The target is an N-acetyltransferase from Chitinophaga.

Target sequence: MLTISSFKKLTITDIRSLGHNGYTSELAYMPVSQPDTEHIIFDFRLTTLDRPVHKTWHTSEEELDELNEVLAQGHSFAAWEEGKLLGFIIGEERPWNNTLYIAQLTVAASGRRKGIGSRLMQAIIQHATKLQVRLLELETQNTNVPAVTFYKKHGFSVSGVHLRLYDPISCPGEVAFYMTYSL

Starting binder: HKRLDSGEVLRLKQRLQRLAMRFAKEHGLDFRSVGSIFAQIPAIVMVLVATGGENAEERIPLPSRGNKTEEEKAELRREMRELYLRFVEEL

Structure prediction before any mutation:
Amino acid sequence: MLTISSFKKLTITDIRSLGHNGYTSELAYMPVSQPDTEHIIFDFRLTTLDRPVHKTWHTSEEELDELNEVLAQGHSFAAWEEGKLLGFIIGEERPWNNTLYIAQLTVAASGRRKGIGSRLMQAIIQHATKLQVRLLELETQNTNVPAVTFYKKHGFSVSGVHLRLYDPISCPGEVAFYMTYSL
Amino acid sequence: HKRLDSGEVLRLKQRLQRLAMRFAKEHGLDFRSVGSIFAQIPAIVMVLVATGGENAEERIPLPSRGNKTEEEKAELRREMRELYLRFVEEL
Repeated sequence: MLTISSFKKLTITDIRSLGHNGYTSELAYMPVSQPDTEHIIFDFRLTTLDRPVHKTWHTSEEELDELNEVLAQGHSFAAWEEGKLLGFIIGEERPWNNTLYIAQLTVAASGRRKGIGSRLMQAIIQHATKLQVRLLELETQNTNVPAVTFYKKHGFSVSGVHLRLYDPISCPGEVAFYMTYSL
Repeated sequence: HKRLDSGEVLRLKQRLQRLAMRFAKEHGLDFRSVGSIFAQIPAIVMVLVATGGENAEERIPLPSRGNKTEEEKAELRREMRELYLRFVEEL
């Protein structure tokens, strides 16, 4: 039976069972030039790419202690099925701005298409409401259309961008998106 | 020094945010009075990536709070330089 609960610890076994994650997108939100000098506009259009973007990542075992310090704050949720970790969402306090930061949302390949991402998101939204923080916030990229689509579905909007955060040689066409959910 | 992909940049930003928070707690700094350092972390990451940490602290603007004495400003500058050196260690 699939369950969603708060959690405060990841083990090495949990990390290994999650494996690698990532996304593929044939689309990206591409910046559009604005010739009007009397307005300041950051305009992004969902655009078909000449080549799909492929990204992979995994939770590093070397970062486990740092992640467990964040998990100990008590703002994170995990999905379990028969004792197996299928995904998690990590909430991290940002008291200088009275927000809760979503540091990571991960769903294992074997847990996909079971609504796990949505249930984890609903759990952290309910939790953040009880905390009385002013925003949930997160960062992603213009090329991660699956993530942007998912966050929009759950009531997030793009509140900011950083056009020049990434080195254009190693990250061509990538822009940072900052997304928020108002509480 | 090695160029970082966007995921590595994001993780570096997350680590620097956590380090800044721990540093502020350790030094008894009011988070709101030093909140501008948190807003500057994207620029700090850009400098760290571009320079590999070499002499990077000379290029990052130190925060300034408008009604502090010169002694208070000097102390804050020393604290921010210590924090910046710890940022370099995260590379």

All structures and effects below come from a structure prediction model rather than measurement, so real binding may differ.

The first variant of the binder was p.Arg22Tyr/p.Met46Thr. Arg22, in helix 1, had formed a salt bridge with target Glu69, and Met46, in helix 2, had rested on target Arg164 and Leu165. What the pair did, basically, was reduce predicted binding. The variant could not be placed reliably on the target, so either the lost charge or the lost nonpolar bulk might have been responsible.

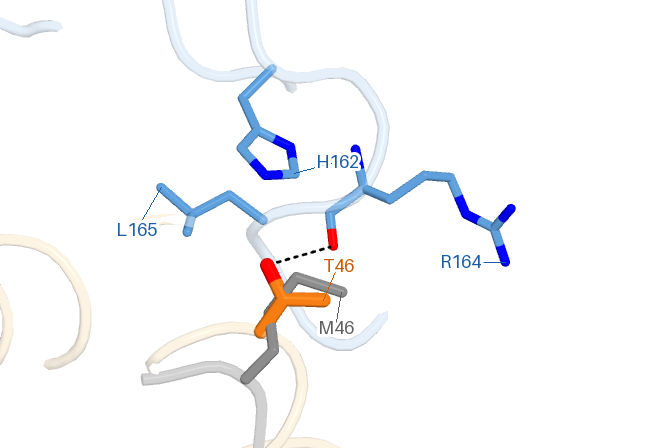
Here p.Met46Thr is shown near target His162, Arg164 and Leu165, with the old side chain gray, the new one orange and target residues blue. Throughout, dashed lines are the polar contacts of just the one model drawn; the text follows the consensus of the predictions, so the two can differ.

Next came p.Pro42Asp in helix 2, where the proline had only grazed target His162, Leu165 and Tyr178. With it introduced, predicted affinity rose sharply, and this became the reference, the design to build on and compare against. Asp42 sat against His162 and Leu165 and hydrogen-bonded to Tyr178. That bond, perhaps helped by removing a proline from a helix, apparently outweighed the nearby negative charge of target Glu139.

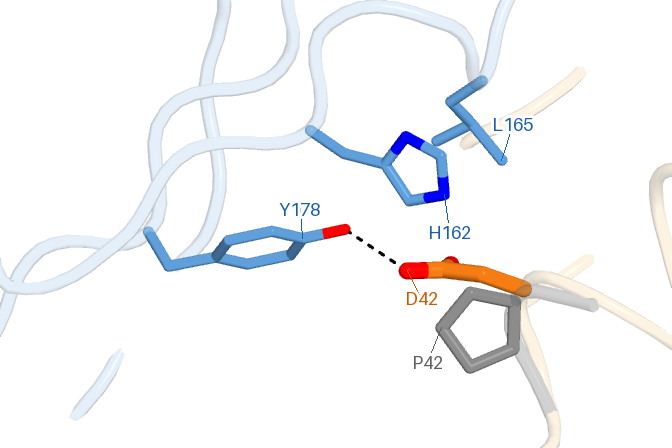
The p.Pro42Asp site appears with target His162, Leu165 and Tyr178.

In p.Gly35Trp/p.Phe87Leu, the helix 2 glycine had brushed target Trp96, and the helix 3 phenylalanine had brushed target Glu63. Relative to the reference, the modelled interaction became much weaker. Trp35 lay against Trp96, Leu87 had no lasting contact, and binder Glu90 ended up near target Glu62. Repulsion or the added bulk may have hurt, but neither mutation was tested alone.

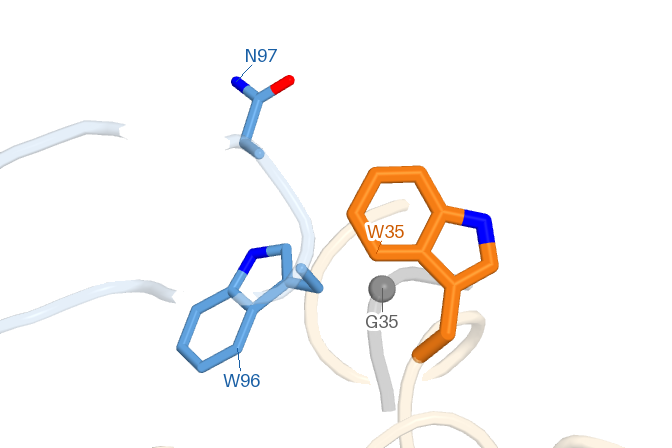
This view shows p.Gly35Trp beside target Trp96 and Asn97.

The variant p.His1Lys/p.Phe31Lys changed a terminal residue with no regular partner and a helix 2 ring that had leaned on target Pro95 and Trp96. Predicted binding came out stronger than for the reference, and both mutations were kept. Lys1 stayed free, while Lys31 touched only Pro95. Binder Asp42 was no longer close to target Glu139, and extra positive charge may suit this acidic target, though the lysines' own contacts did not explain the gain.

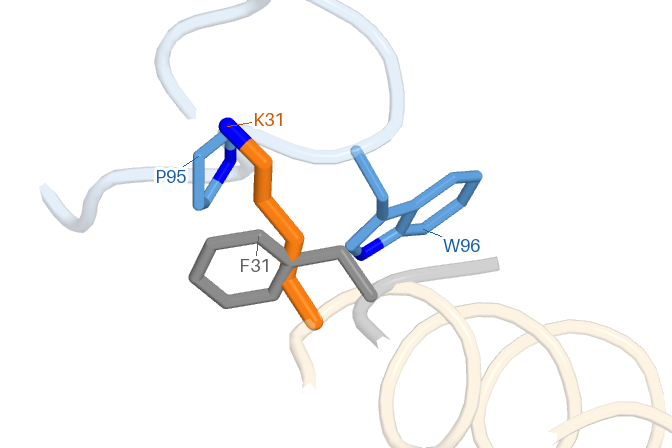
Target Pro95 and Trp96 are drawn around p.Phe31Lys.

For p.Asp5Tyr/p.Met46Asp, the loop aspartate had skimmed target Lys55 and Cys171, and the methionine had covered target Leu165. The effect was to cut predicted binding heavily. Tyr5 reached target Ser170, but Asp46 held no contact. Trading a greasy side chain for a charge beside a leucine was a plausible cost, although the tyrosine could have contributed.

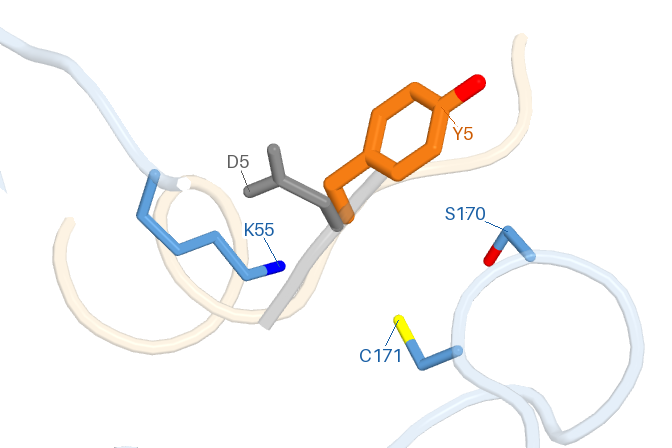
Here p.Asp5Tyr is seen with target Lys55, Ser170 and Cys171.

The helix 1 mutation p.Gln17Glu altered a residue that had hydrogen-bonded to target Arg94. With it in place, computed affinity fell. Glu17 made a salt bridge with Arg94, but binder Arg15 lost its contacts with target Glu63 and Glu66. The new ion pair probably did not repay the disturbance along the helix.

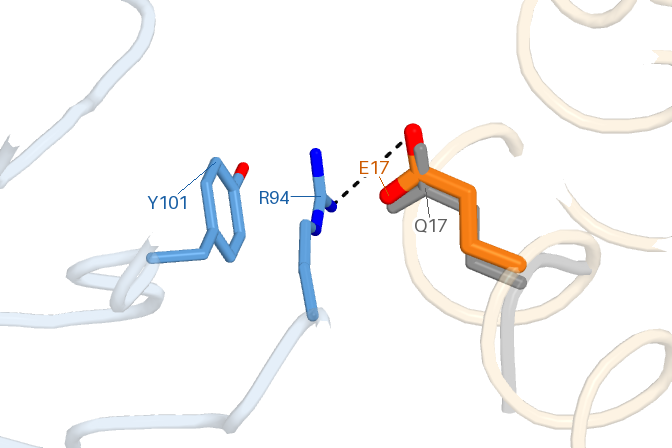
The p.Gln17Glu site is shown with target Arg94 and Tyr101.

Then p.Arg3Tyr/p.Arg86Met replaced a loop arginine lying on target Ile169 and Ser170 and a helix 3 arginine then lacking a stable partner. This made the predicted interaction far weaker than the reference's. Tyr3 lay against target Asp167, Met86 stayed unengaged, and binder Arg15 again let go of target Glu63 and Glu66. Removing two positive charges at once may have mattered, but the cause was unclear.

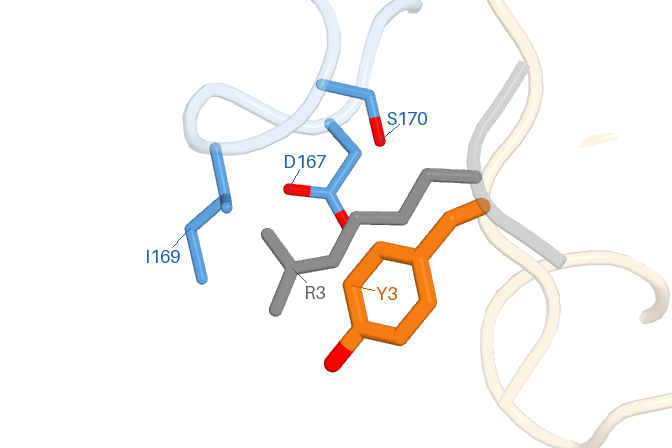
Target Asp167, Ile169 and Ser170 accompany p.Arg3Tyr.

With p.Met21Gln/p.Lys68Ala, neither the helix 1 methionine nor the loop lysine had touched the target consistently in the reference. Modelled binding came out stronger, making this the new reference. Gln21 hydrogen-bonded to the backbone of target Glu93 and rested on target Arg94. Binder Arg11 and Lys13 also gained hydrogen bonds, to the target's His58 backbone and Tyr178 respectively. An amide can pair with exposed backbone far better than methionine can, a likely benefit, though Ala68's share was unknown.

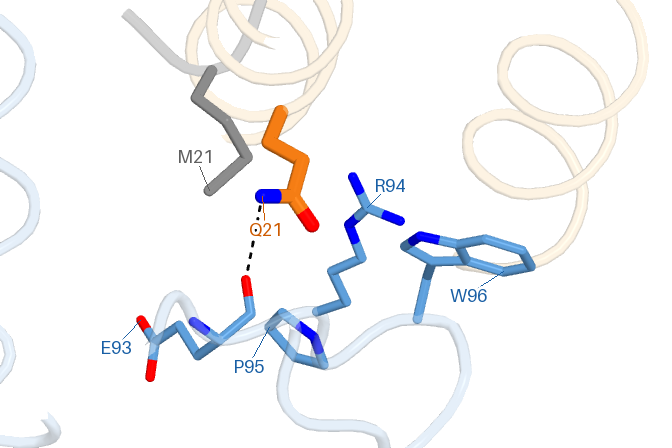
This view places p.Met21Gln beside target Glu93, Arg94, Pro95 and Trp96.

In p.Arg15Glu/p.Phe38Met, the helix 1 arginine had bridged to target Glu62 and Glu66 and touched Glu63, while the helix 2 ring had lain on target Arg94 and Trp96. What these mutations did was greatly reduce expected binding. No trustworthy pose emerged. Putting an acid among three glutamates was the obvious suspect, with the lost ring possibly adding to it.

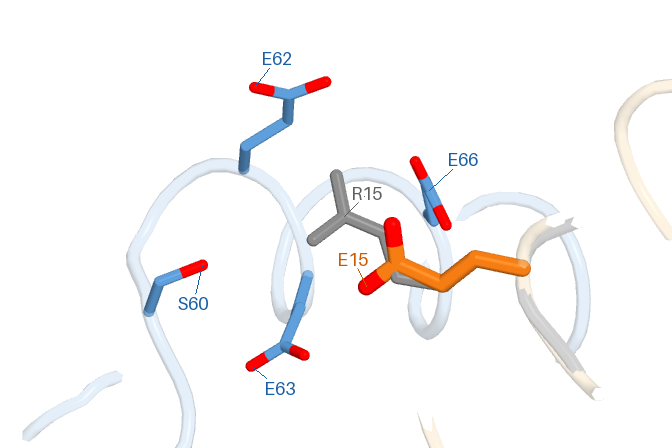
Here p.Arg15Glu is overlaid on the earlier design's pose, with target Ser60, Glu62, Glu63 and Glu66.

The single mutation p.Arg86Gln removed an arginine that by now formed a salt bridge with target Glu62. Predicted affinity held steady, and the reference was retained. Gln86 found no lasting partner, which suggested that this bridge was dispensable.

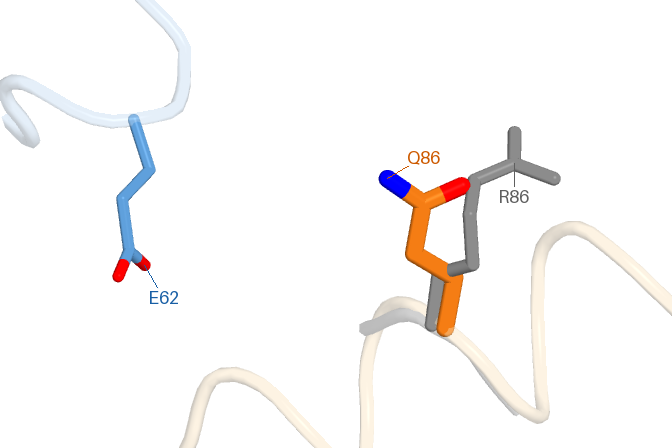
The p.Arg86Gln site appears with target Glu62.

Before p.Lys31Val/p.Phe87His, the lysine had been resting on target Trp96 and the phenylalanine just reaching target Glu63. Relative to the reference, the modelled interaction was neither stronger nor weaker, and the pair was not kept. Both replacements made the same contacts as their predecessors, which probably explained the tolerance.

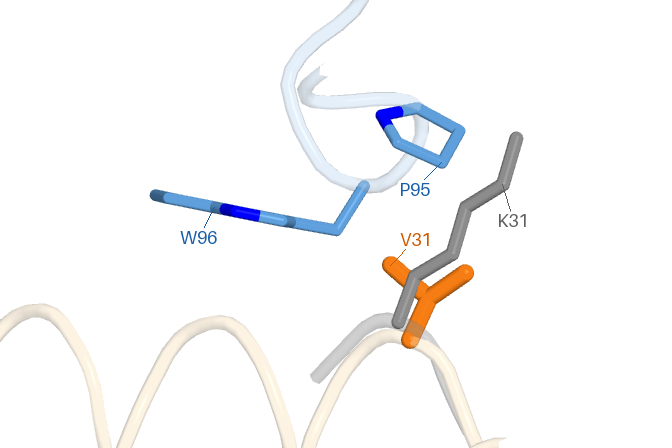
Target Pro95 and Trp96 are shown with p.Lys31Val.

The variant p.Lys13Ile/p.Phe38Tyr changed the helix 1 lysine that had paired with target Glu139 and hydrogen-bonded to target Tyr178, along with the ring on target Arg94 and Trp96. Computed binding came out far weaker than for the reference. Tyr38 kept both partners, whereas Ile13 scarcely reached target Glu139 and Leu165. That pointed toward the lost lysine, without clearing the added hydroxyl.

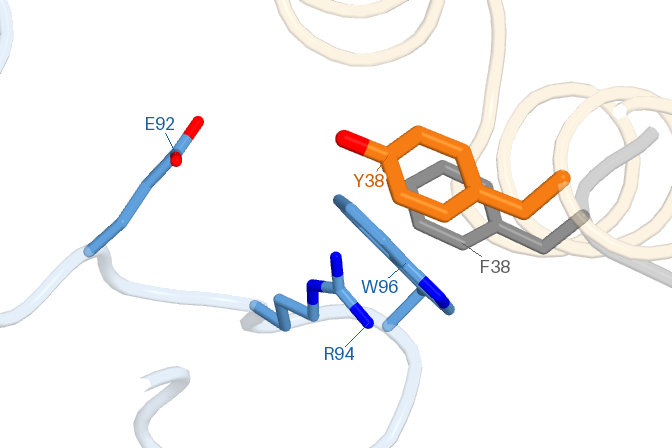
This close-up shows p.Phe38Tyr with target Glu92, Arg94 and Trp96.

In p.Gln14Phe/p.Phe38Gly, the same ring was replaced together with a helix 1 glutamine that had hydrogen-bonded to target Tyr101 and the Ala103 backbone. Basically, this lowered predicted binding. Phe14 nestled among target Glu63, Glu66, Leu67, Val70 and Ala103, while Gly38 lost touch with the target. The new packing seemingly could not make up for the missing hydrogen bonds and ring.

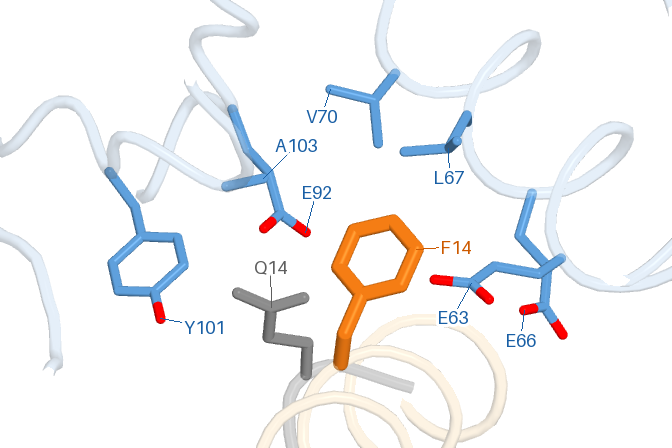
Here p.Gln14Phe is drawn with target residues including Glu66, Leu67, Val70, Tyr101 and Ala103.

For p.Gly35Ala/p.Glu90Gln, the glycine had grazed target Trp96, and the helix 3 glutamate had hydrogen-bonded to target Ser60 close to target Glu62. With both introduced, expected affinity hardly moved, so the reference stood. Ala35 met Trp96, and Gln90 bonded to both Ser60 and Glu62. The contacts looked tidier and did not explain the lack of gain.

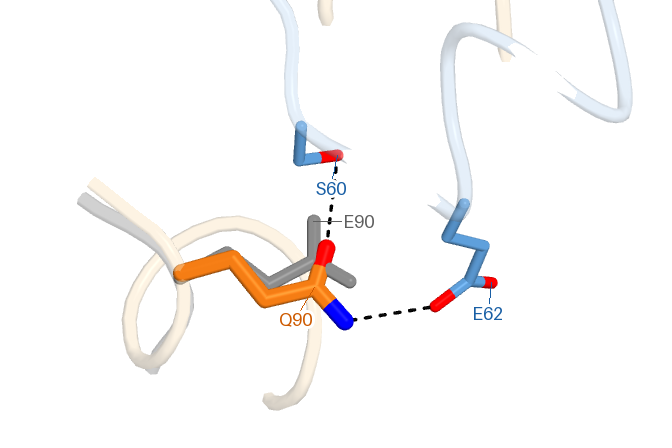
The p.Glu90Gln site is seen with target Ser60 and Glu62.

Next, p.Lys13Asp reversed the charge of the residue that had engaged target Glu139 and Tyr178. It made the predicted interaction much weaker than the reference's, and the binder's placement became uncertain. A short acid would presumably lose both bonds and repel Glu139, and here no second mutation clouded the reading.

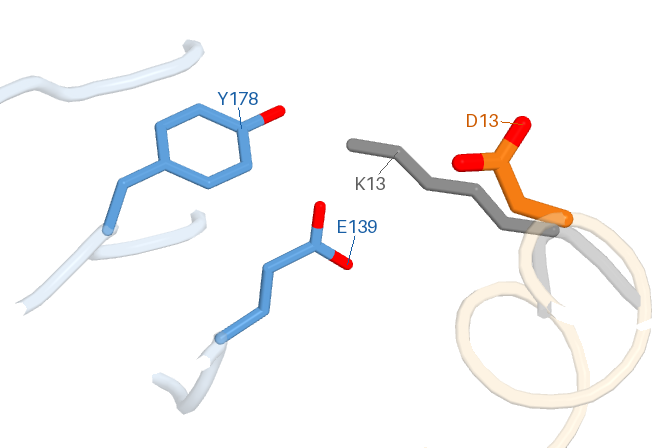
Target Glu139 and Tyr178 are drawn beside p.Lys13Asp.

The mutation p.Phe38Trp enlarged the ring that had rested on target Arg94 and Trp96. Modelled binding came out weaker than for the reference. Trp38 kept only Trp96, and binder Gln21 also shifted its packing from Arg94 to Trp96. The indole was probably too large to sit as phenylalanine had.

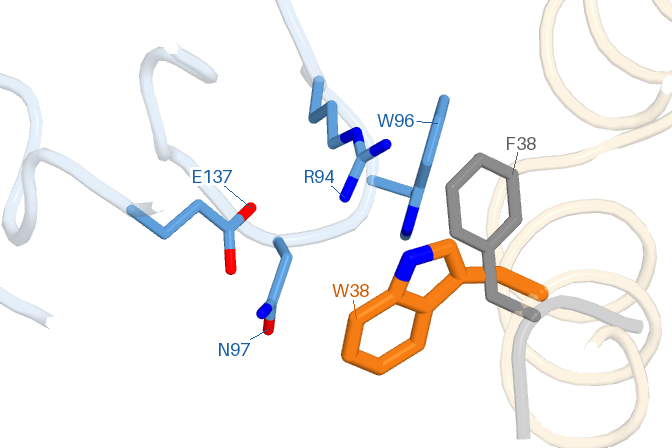
This view shows p.Phe38Trp with target Arg94, Trp96, Asn97 and Glu137.

With p.Arg3Gly, the binder gave up a side chain that had bridged to target Asp167 and lain on Ile169 and Ser170. What that did was leave predicted binding about as it was, and it was not carried forward. Gly3 only skimmed Ser170, and binder Leu4 lost its backbone hydrogen bond to that residue, so these loop contacts apparently contributed little.

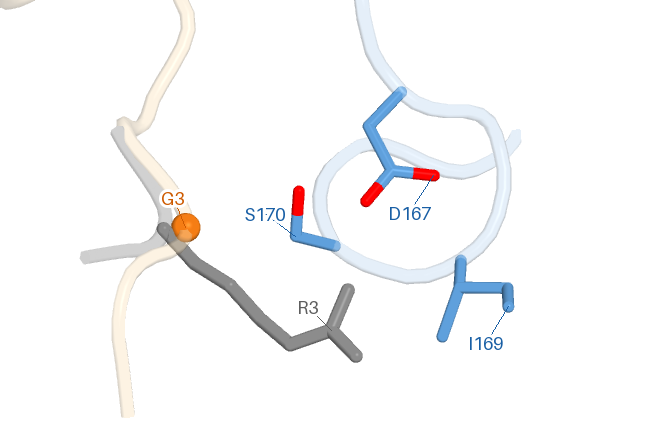
Here p.Arg3Gly appears with target Asp167, Ile169 and Ser170.

In p.Arg18Trp/p.Lys31Met, the helix 1 arginine had bridged to target Glu66 and Glu92 and touched Val70, and the lysine had rested on target Trp96. With these introduced, computed affinity fell steeply. Trp18 lay against target Glu66, Leu67 and Val70 and hydrogen-bonded to Glu92, while Met31 covered target Pro95 and Trp96. Binder Gln14 also lost target Tyr101. Since position 31 had tolerated valine, the lost salt bridges and displaced glutamine were the likelier causes.

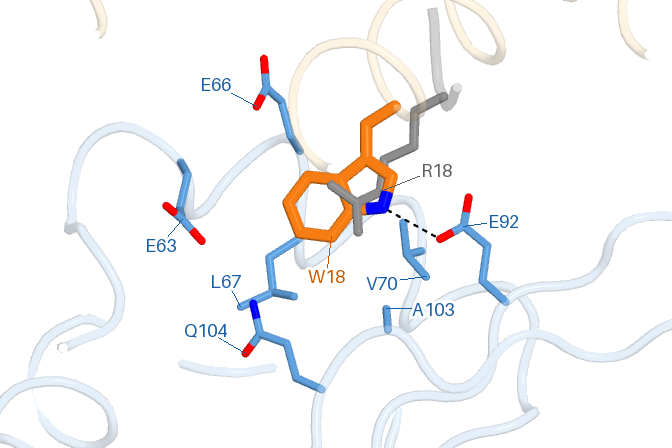
The p.Arg18Trp site is shown with target residues including Glu66, Leu67, Val70 and Glu92.

The best design overall was p.His1Lys/p.Met21Gln/p.Phe31Lys/p.Pro42Asp/p.Lys68Ala, predicted to bind far better than the starting binder.

Final binder: KKRLDSGEVLRLKQRLQRLAQRFAKEHGLDKRSVGSIFAQIDAIVMVLVATGGENAEERIPLPSRGNATEEEKAELRREMRELYLRFVEEL

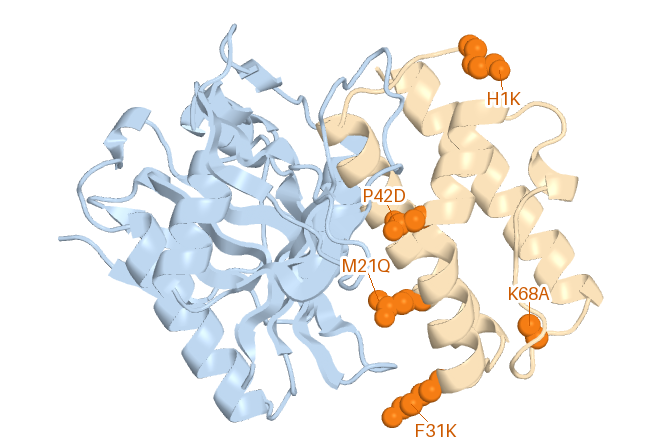
The whole final complex is shown with the target pale blue, the binder pale orange and side chains that differ from the start as orange spheres.

For this target, the predictions favored a binder whose helix 1 met acidic residues with positive charge: Lys13 at target Glu139, Arg15 at target Glu62 and Glu66, and Arg18 at target Glu66 and Glu92. Of those three, only Lys13 was tested alone. They also favored neutral amides at binder positions 14, 17 and 21 for hydrogen bonding. In helix 2, the clearest gain came from Asp42 facing target Tyr178, while Phe38 suited target Arg94 and Trp96, and nonpolar Met46 seemed to suit target Leu165.

Binder positions 3, 31, 35, 86, 87 and 90 each tolerated at least one replacement. The predictions disfavored acids at 13 and 17 and tryptophan at 38, and, on the weaker evidence of paired mutations, acids at 15 and 46 and large rings at 3, 14, 18 and 35.